# Designing a minibinder for a Streptomyces transcriptional regulator

A surface that mixes exposed nonpolar side chains with charged groups and open loop backbone poses a chemical problem: a binder has to cover the greasy parts without leaving polar groups cut off from both water and a partner. The target here, a winged helix-turn-helix transcriptional regulator from Streptomyces, presents such a surface across its strands, loops and neighboring helices. All structures and outcomes below are computed predictions, plausible but not verified by experiment.

Target sequence: MQRIHDFLRLLNGEWYWDVFVALNDGPLQYTDLLNTMRAQTPTNNWPGRAHRYLQEGMLCRTLQRLTQAELVERERATHFPFTTTYWLSPPARELLTIMAPAAEWTETHSALLVQAQRQSKTPRQ

Starting binder sequence: DRYIRELERAIRRMEGLDPRDIRARAYIRVLRSLAERLRRARSPRERRRIARKIRTMFEAAREYLARREAERQQQ

The two are predicted to dock like this:
């Protein structure tokens, strides 16, 4: 694929990576997904950026986008309480595998990431 | 029908785990829903789509069961 910029924009979606991490261990129904994501360590720690509390509206929109992109699949129960269960599609599982070296790189070079975050807050004139 | 028997076996194994296990509950719900949809599916295309989901979910469920059974034996 020669569309690396489209790929990076996909991964930069708010809450996308948090959803992938939460579903990496298997499917979750909506409420459990929400609570799991709220209990996870925030993945965005930019200096001076507040970590946003995950609101249900944010998760609903994120899941709609991920489902439309075929990165998350869902199944609505056929009986009361009619909950929806979500899980990672095969392409999303492959994505997590491909990104494992990048995750290791970010841990190894965390100082570079901190410095880059600080520079992005003070644009040059 | 083979998928239905495999699904029922997987569900019984999931029910043998801690009933408060949120992953096990999610697997049970998905597998039951997929089994119901497969029984009602009318077209070959719909059946193939459902069967693909079942195969993916069943593989994940087997791996999850193996991991949880290993954890229980270490306790």
């Amino acid at each position: 694929m020669q569309r690396i910029h489209d790929f990076l924009r996909l991964l930069n979606g708010e809450w996308y990576w948090d959803v992938f991490v939460a579903l990496n261990d298997g499917p979750l129904q909506y409420t459990d997904l929400l609570n799991t994501m709220r209990a996870q360590t925030p993945t965005n720690n930019w200096p001076g950026r507040a970590h946003r509390y995950l609101q249900e509206g944010m998760l609903c929109r994120t899941l709609q986008r991920l489902t439309q992109a075929e990165l998350v699949e869902r199944e609505r129960a056929t009986h009361f309480p009619f909950t929806t269960t979500y899980w990672l599609s095969p392409p999303a599982r492959e994505l997590l595998t491909i990104m494992a070296p990048a995750a290791e790189w970010t841990e190894t070079h965390s100082a570079l990431l901190v410095q880059a975050q600080r520079q992005s807050k003070t644009p040059r004139q | 029908d083979r998928y239905i028997r495999e699904l029922e076996r997987a569900i019984r194994r999931m029910e043998g785990l801690d009933p408060r296990d949120i992953r096990a509950r999610a697997y049970i719900r998905v597998l039951r829903s997929l089994a119901e949809r497969l029984r009602r599916a009318r077209s070959p295309r719909e059946r193939r789509r459902i069967a693909r989901k079942i195969r993916t979910m069943f593989e994940a469920a087997r791996e999850y069961l193996a991991r949880r059974e290993a954890e229980r034996q270490q306790q």

The binder is a helical protein of 75 residues. Its helix 2 runs from the target's Asp25 to Gln29 loop and nearby Asp32 across to the target's strand residues Glu75, Thr85 and Trp87. Its helix 3 meets the target's Trp87 and Pro90. Each variant makes one replacement in the incumbent, the best design so far, and is compared with it.

Variant 1. The predicted binding call for A26V is a large loss. The binder's Ala26, in helix 2, rests against the target's Pro27 and Leu28, whereas with valine the complex cannot be placed reliably. There are no new contacts to inspect, but a side chain that branches so near the backbone probably crowds this close approach. Alanine stays.

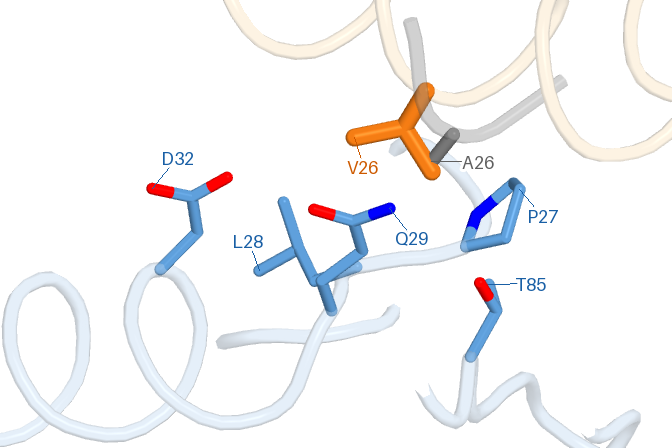
A26V, with the old side chain in gray, the new one in orange, and target residues Pro27, Leu28, Gln29, Asp32 and Thr85 in blue. Each close-up shows one of several predicted models, with close polar atoms joined by dashes; the text goes by what most predictions agree on, which may be fewer bonds.

Variant 2. If the binder is given V30I, it is expected to bind the target about as well as before. Its Val30, in helix 2, lies against the target's Thr85 and Trp87. Isoleucine keeps these contacts and also reaches the target's Pro27, which suggests room for a slightly larger nonpolar group but little reward for it. Valine is retained.

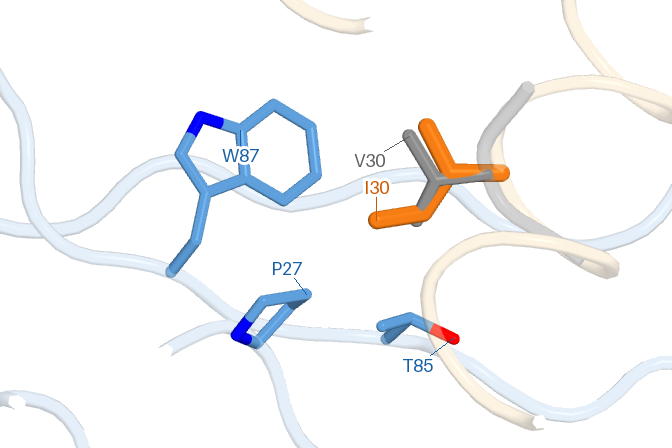
V30I beside target residues Pro27, Thr85 and Trp87.

Variant 3. Benchmarked against the incumbent, the I22A variant ranks about equally for predicted binding. The binder's Ile22, in helix 2, touches the target's Leu28 and Asp32, while alanine reaches only Asp32. The binder's Arg37 also stops packing against the target's Glu75. The bulk of isoleucine appears dispensable, but removing it gains nothing and the incumbent stands.

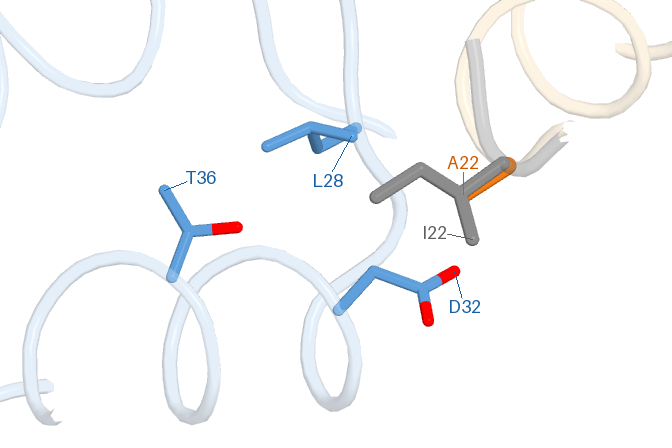
I22A with target residues Leu28, Asp32 and Thr36.

Variant 4. Taken alone, the R23H variant is predicted to bind more tightly than the incumbent. The binder's Arg23, in helix 2, lies along the target's Asp25, Gly26 and Leu28 and hydrogen bonds to the target backbone at Ala22 and Gly26. Histidine keeps the packing and bonds to the backbone at Gly26 and Pro27. Elsewhere, the binder's Arg29 gains packing and a backbone hydrogen bond at the target's Pro81, and the binder's Arg52 forms a salt bridge with the target's Glu73. A compact polar ring may fit this loop better than a long, flexible chain. R23H is carried forward.

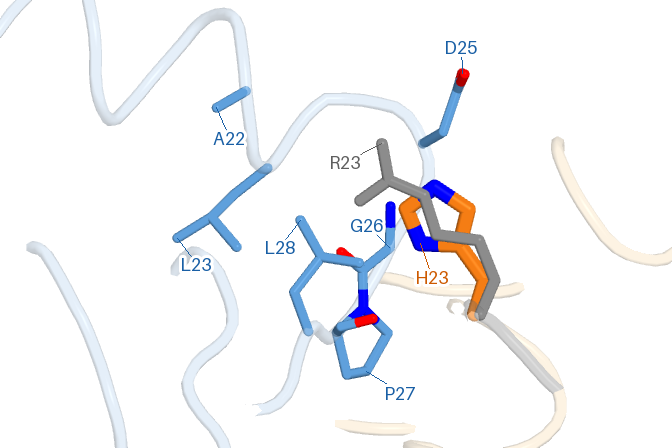
R23H with target residues Ala22, Leu23, Asp25, Gly26, Pro27 and Leu28.

Variant 5. If E59M is introduced, modelled binding stays about the same. The binder's Glu59, in helix 3, forms a salt bridge with the target's Arg93, while methionine finds no lasting partner. The binder gains hydrogen bonds to the target backbone at Arg76 and Asp25 but gives up contacts with the target's Glu73 and Trp87. Either the salt bridge is worth little or these changes cancel. Glutamate stays.

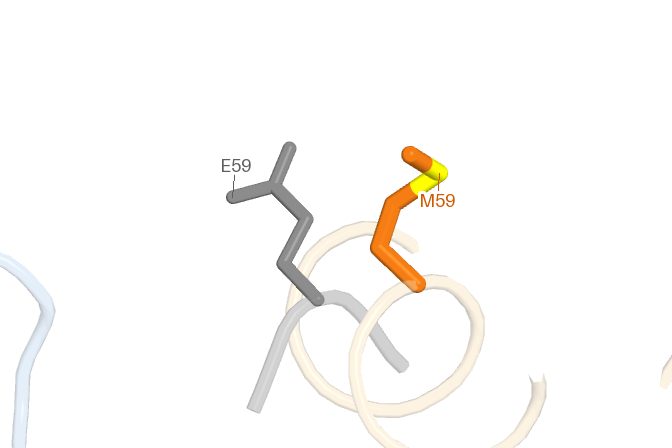
E59M, with the old binder laid onto the new pose and no target residue near enough to draw.

Variant 6. The computed binding call for E36F is essentially no change. The binder's Glu36, in helix 2, touches and hydrogen bonds to the target's His79; phenylalanine leans on the target's Thr78 instead. Helix 3 of the binder also loses contacts with the target's Glu73 and Trp87. This loop seems to offer no net reward for an aromatic ring, and the replacement is dropped.

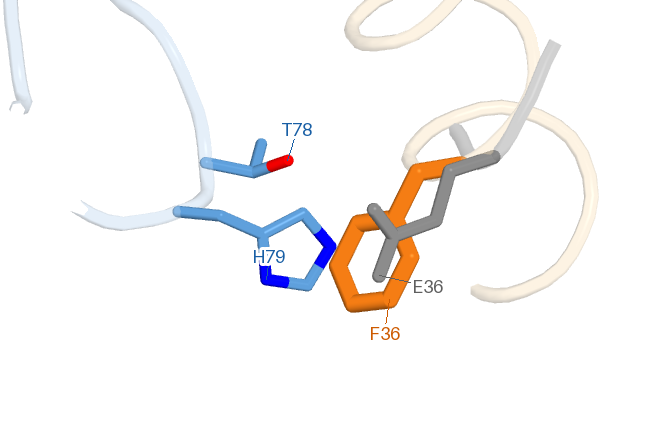
E36F next to target residues Thr78 and His79.

Variant 7. Given A26L, the binder is expected to bind the target worse. Leucine keeps alanine's contacts with the target's Pro27 and Leu28 and adds Gln29. However, the binder's Ile22 comes away from the target's Leu28 and Asp32, and the binder's Arg25 loses its salt bridge to that aspartate. New contacts with the target's Asn24, Pro27 and Arg93 do not compensate. The larger side chain probably props this end of helix 2 off the surface, and alanine is kept.

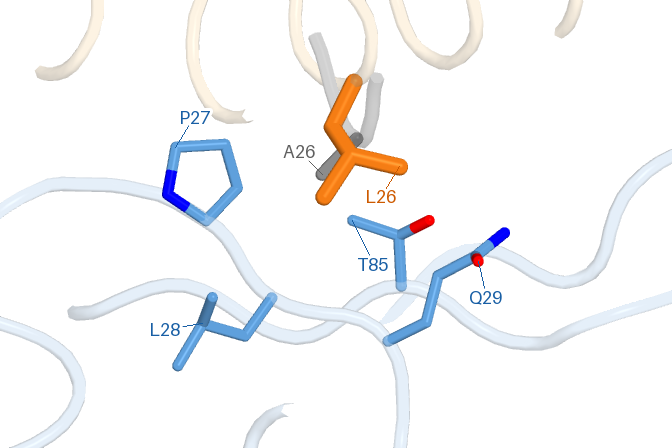
A26L among target residues Pro27, Leu28, Gln29 and Thr85.

Variant 8. Set against the incumbent, the Y64A variant ranks about level for predicted binding. The binder's Tyr64, in helix 3, contacts the target's Asp25, and so does alanine. The target's Pro27 loses the binder's Tyr27 but gains its Ala61, and new polar contacts form with the target's Asp25 and Arg93. The interface appears to adjust to the missing ring at little cost. The incumbent is unchanged.

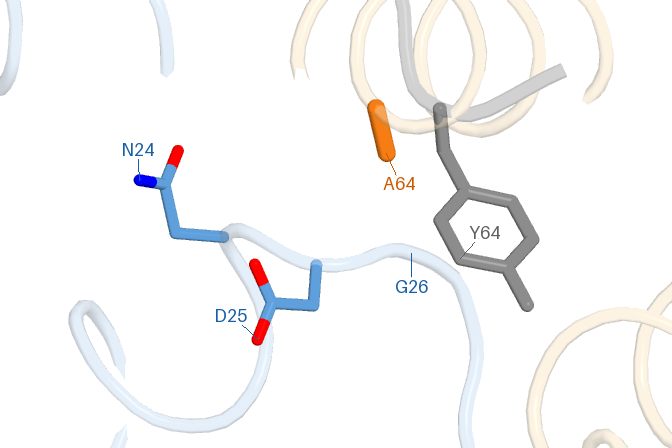
Y64A near target residues Asn24, Asp25 and Gly26.

Variant 9. On its own, A26S is predicted to make the binder hold less tightly. Serine preserves alanine's packing against the target's Pro27 and Leu28 and adds hydrogen bonds to the target backbone at Pro27 and Gln29. Further along, the binder's Arg29 loses the target's Pro81, and the binder's Leu34 loses the target's Glu75. The new bonds may not repay the cost of stripping water from a hydroxyl and fitting it into a tight space. Alanine remains.

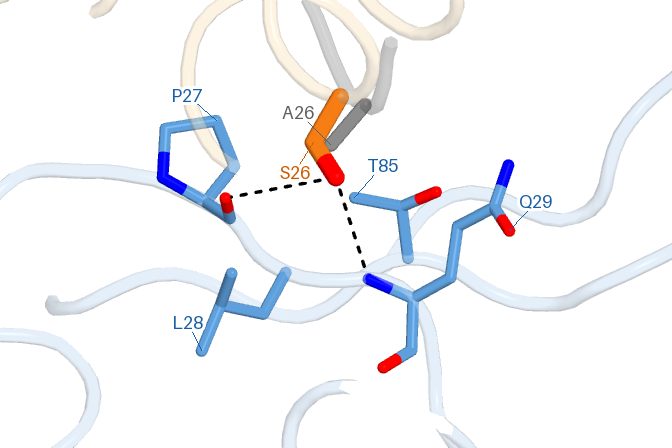
A26S with target residues Pro27, Leu28, Gln29 and Thr85.

Variant 10. If E36T is introduced, binding is expected to stay about the same. Threonine trades glutamate's contacts with the target's His79 for packing against Thr78, and the binder's Arg29 loses a hydrogen bond to the target's Thr83. Acidic, aromatic and small polar side chains fare alike at binder position 36, suggesting that it contributes little. Glutamate is retained.

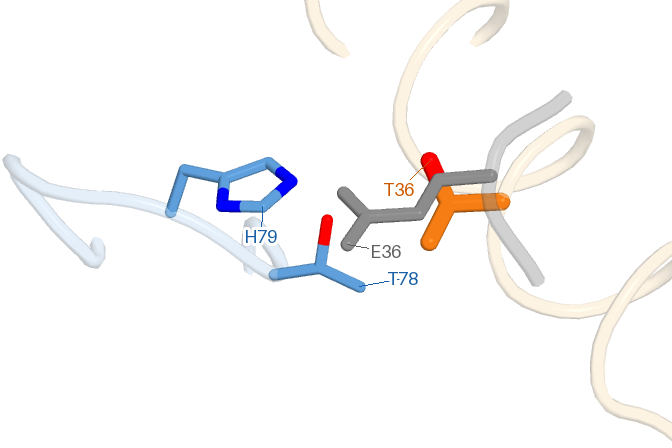
E36T beside target residues Thr78 and His79.

Variant 11. The predicted binding call for V30K is a large loss. In the incumbent, the binder's Val30 nestles against the target's Glu75, Thr85 and Trp87. Lysine forms a salt bridge with Glu75 and still touches Trp87, but it leaves Thr85. The binder shifts on the target, and its Arg29 loses the target's Pro81 and Thr83. A long, charged side chain apparently cannot substitute for compact nonpolar packing here, even with an opposite charge available. Valine stays.

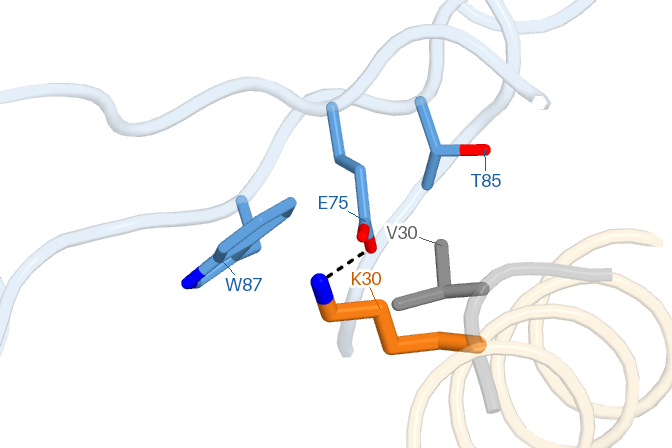
V30K with target residues Glu75, Thr85 and Trp87.

Variant 12. If the binder is given Y64F, it is predicted to bind the target better. Tyrosine rests on the target's Asp25, which phenylalanine only grazes. The binder's Ser33 gains a hydrogen bond to the target backbone at Arg76, while the binder's Met57 loses the target's Pro27. These contacts do not readily explain the gain. Since alanine at this position is neutral, keeping the ring while shedding the hydroxyl may be what helps. Y64F joins R23H in the incumbent.

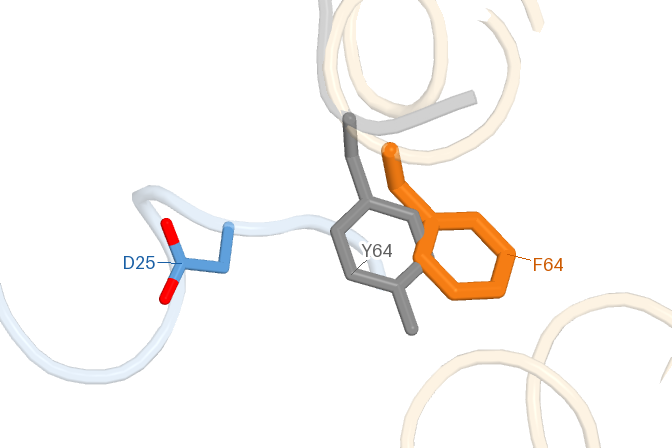
Y64F near target residue Asp25.

Variant 13. Benchmarked against the incumbent, the R29A variant ranks about equally for computed binding. The binder's Arg29, in helix 2, lies on the target's Pro81 and hydrogen bonds to the target's Thr83 and to its backbone at His79 and Pro81. Alanine merely brushes the target's Gln29 and Thr85, and helix 3 contacts with the target's Glu73 and Trp87 also lapse. The arginine's bonds may only just offset the cost of ordering and dehydrating it. The replacement is not adopted.

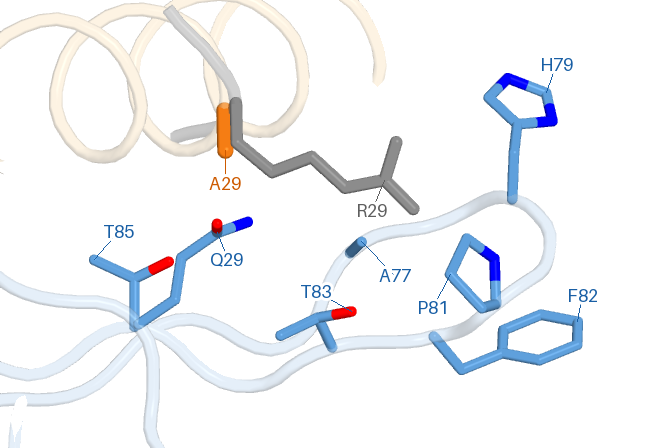
R29A with target residues including Gln29, His79, Pro81, Thr83 and Thr85.

Variant 14. Taken alone, the V30E variant is expected to bind far less tightly than the incumbent. Glutamate touches and hydrogen bonds to the target's Thr85 but abandons valine's contacts with the target's Glu75 and Trp87. Despite some new packing elsewhere, helix 2 also loses contacts with the target's Leu28, Asp32 and His79. Repulsion from the target's Glu75 may contribute, but lysine also fares badly, so the likelier shared cause is a charge in a spot suited to nonpolar packing. Valine is kept.

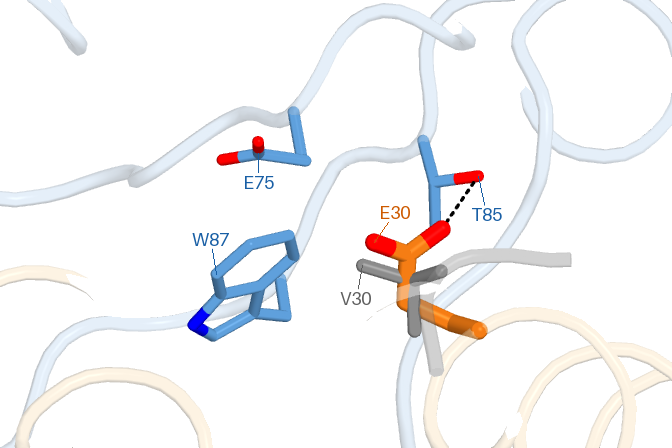
V30E among target residues Glu75, Thr85 and Trp87.

Variant 15. If A26G is introduced, predicted binding stays about the same. Alanine sits against the target's Pro27 and Leu28, whereas glycine only skims Pro27 and Thr85. Nearby binder residues pick up packing on the target's Gly26, Pro27 and Gln29, while the binder's His23 and Arg29 lose hydrogen bonds to the target backbone. Shrinking this residue is tolerated and every enlargement tried is not, which points to a size limit. Alanine stays.

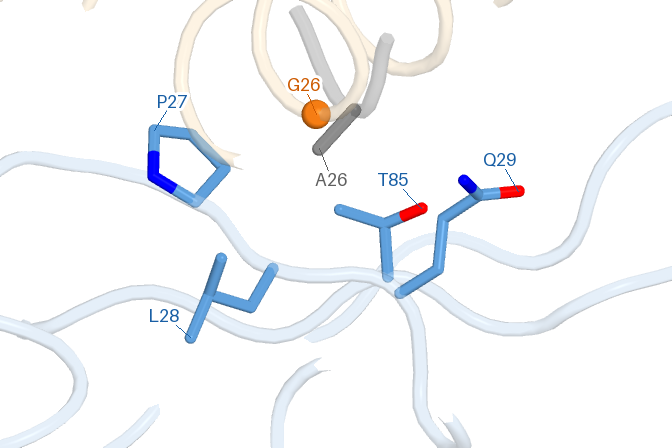
A26G beside target residues Pro27, Leu28, Gln29 and Thr85.

Variant 16. The modelled binding call for M57I is a gain. The binder's Met57, in helix 3, lies against the target's Trp87, as does isoleucine. The binder's Tyr27 gains contact with the target's Gly26, and the binder's Arg29 moves from the target's His79 and Pro81 to Gln29. The contacts alone do not settle the cause, though a less flexible nonpolar side chain may pay less to settle against the tryptophan. M57I is carried forward.

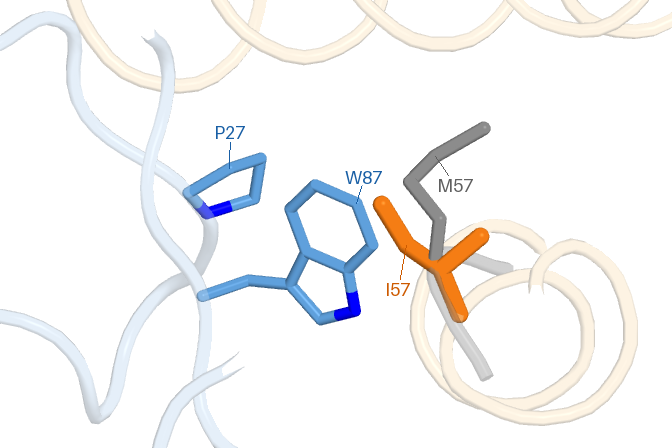
M57I with target residues Pro27 and Trp87.

The best design overall combines R23H, Y64F and M57I. It ranks far above the starting binder for predicted binding, and its interface is modelled with confidence.

Final binder sequence: DRYIRELERAIRRMEGLDPRDIHARAYIRVLRSLAERLRRARSPRERRRIARKIRTIFEAAREFLARREAERQQQ

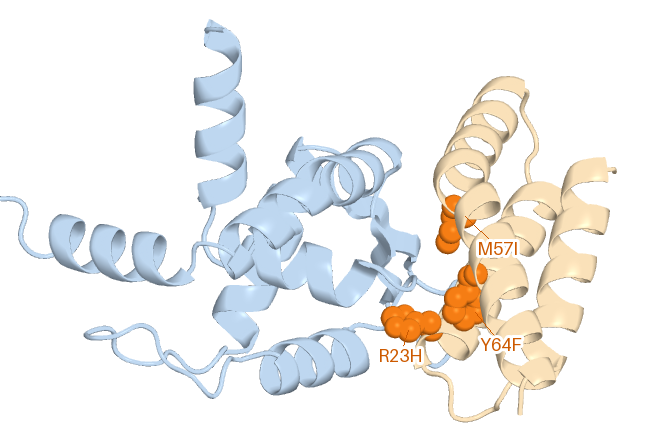
The whole final complex, with the target in pale blue, the binder in pale orange and the side chains that differ from the start as orange spheres.

The predictions favor a binder whose helix 2 lies close to the target, with positions 26 and 30 the most sensitive of those tested. Binder position 26 needs a very small residue, alanine or glycine, facing the target's Pro27. Binder position 30 needs a branched nonpolar one, valine or isoleucine, against the target's Trp87. Around this core, the predictions prefer histidine at binder position 23, bonding to the target backbone at Gly26 and Pro27, isoleucine at position 57 on the target's Trp87, and phenylalanine at position 64 near the target's Asp25.

The final model also has salt bridges to the target's Asp32, Glu75 and Arg93, though no variant directly tests those pairings. Binder positions 22, 29, 36 and 59 accept the replacements tried without gain. The things to avoid are a side chain larger than alanine at position 26 and a charge of either sign at position 30, where even a new hydrogen bond or salt bridge comes with weaker predicted binding.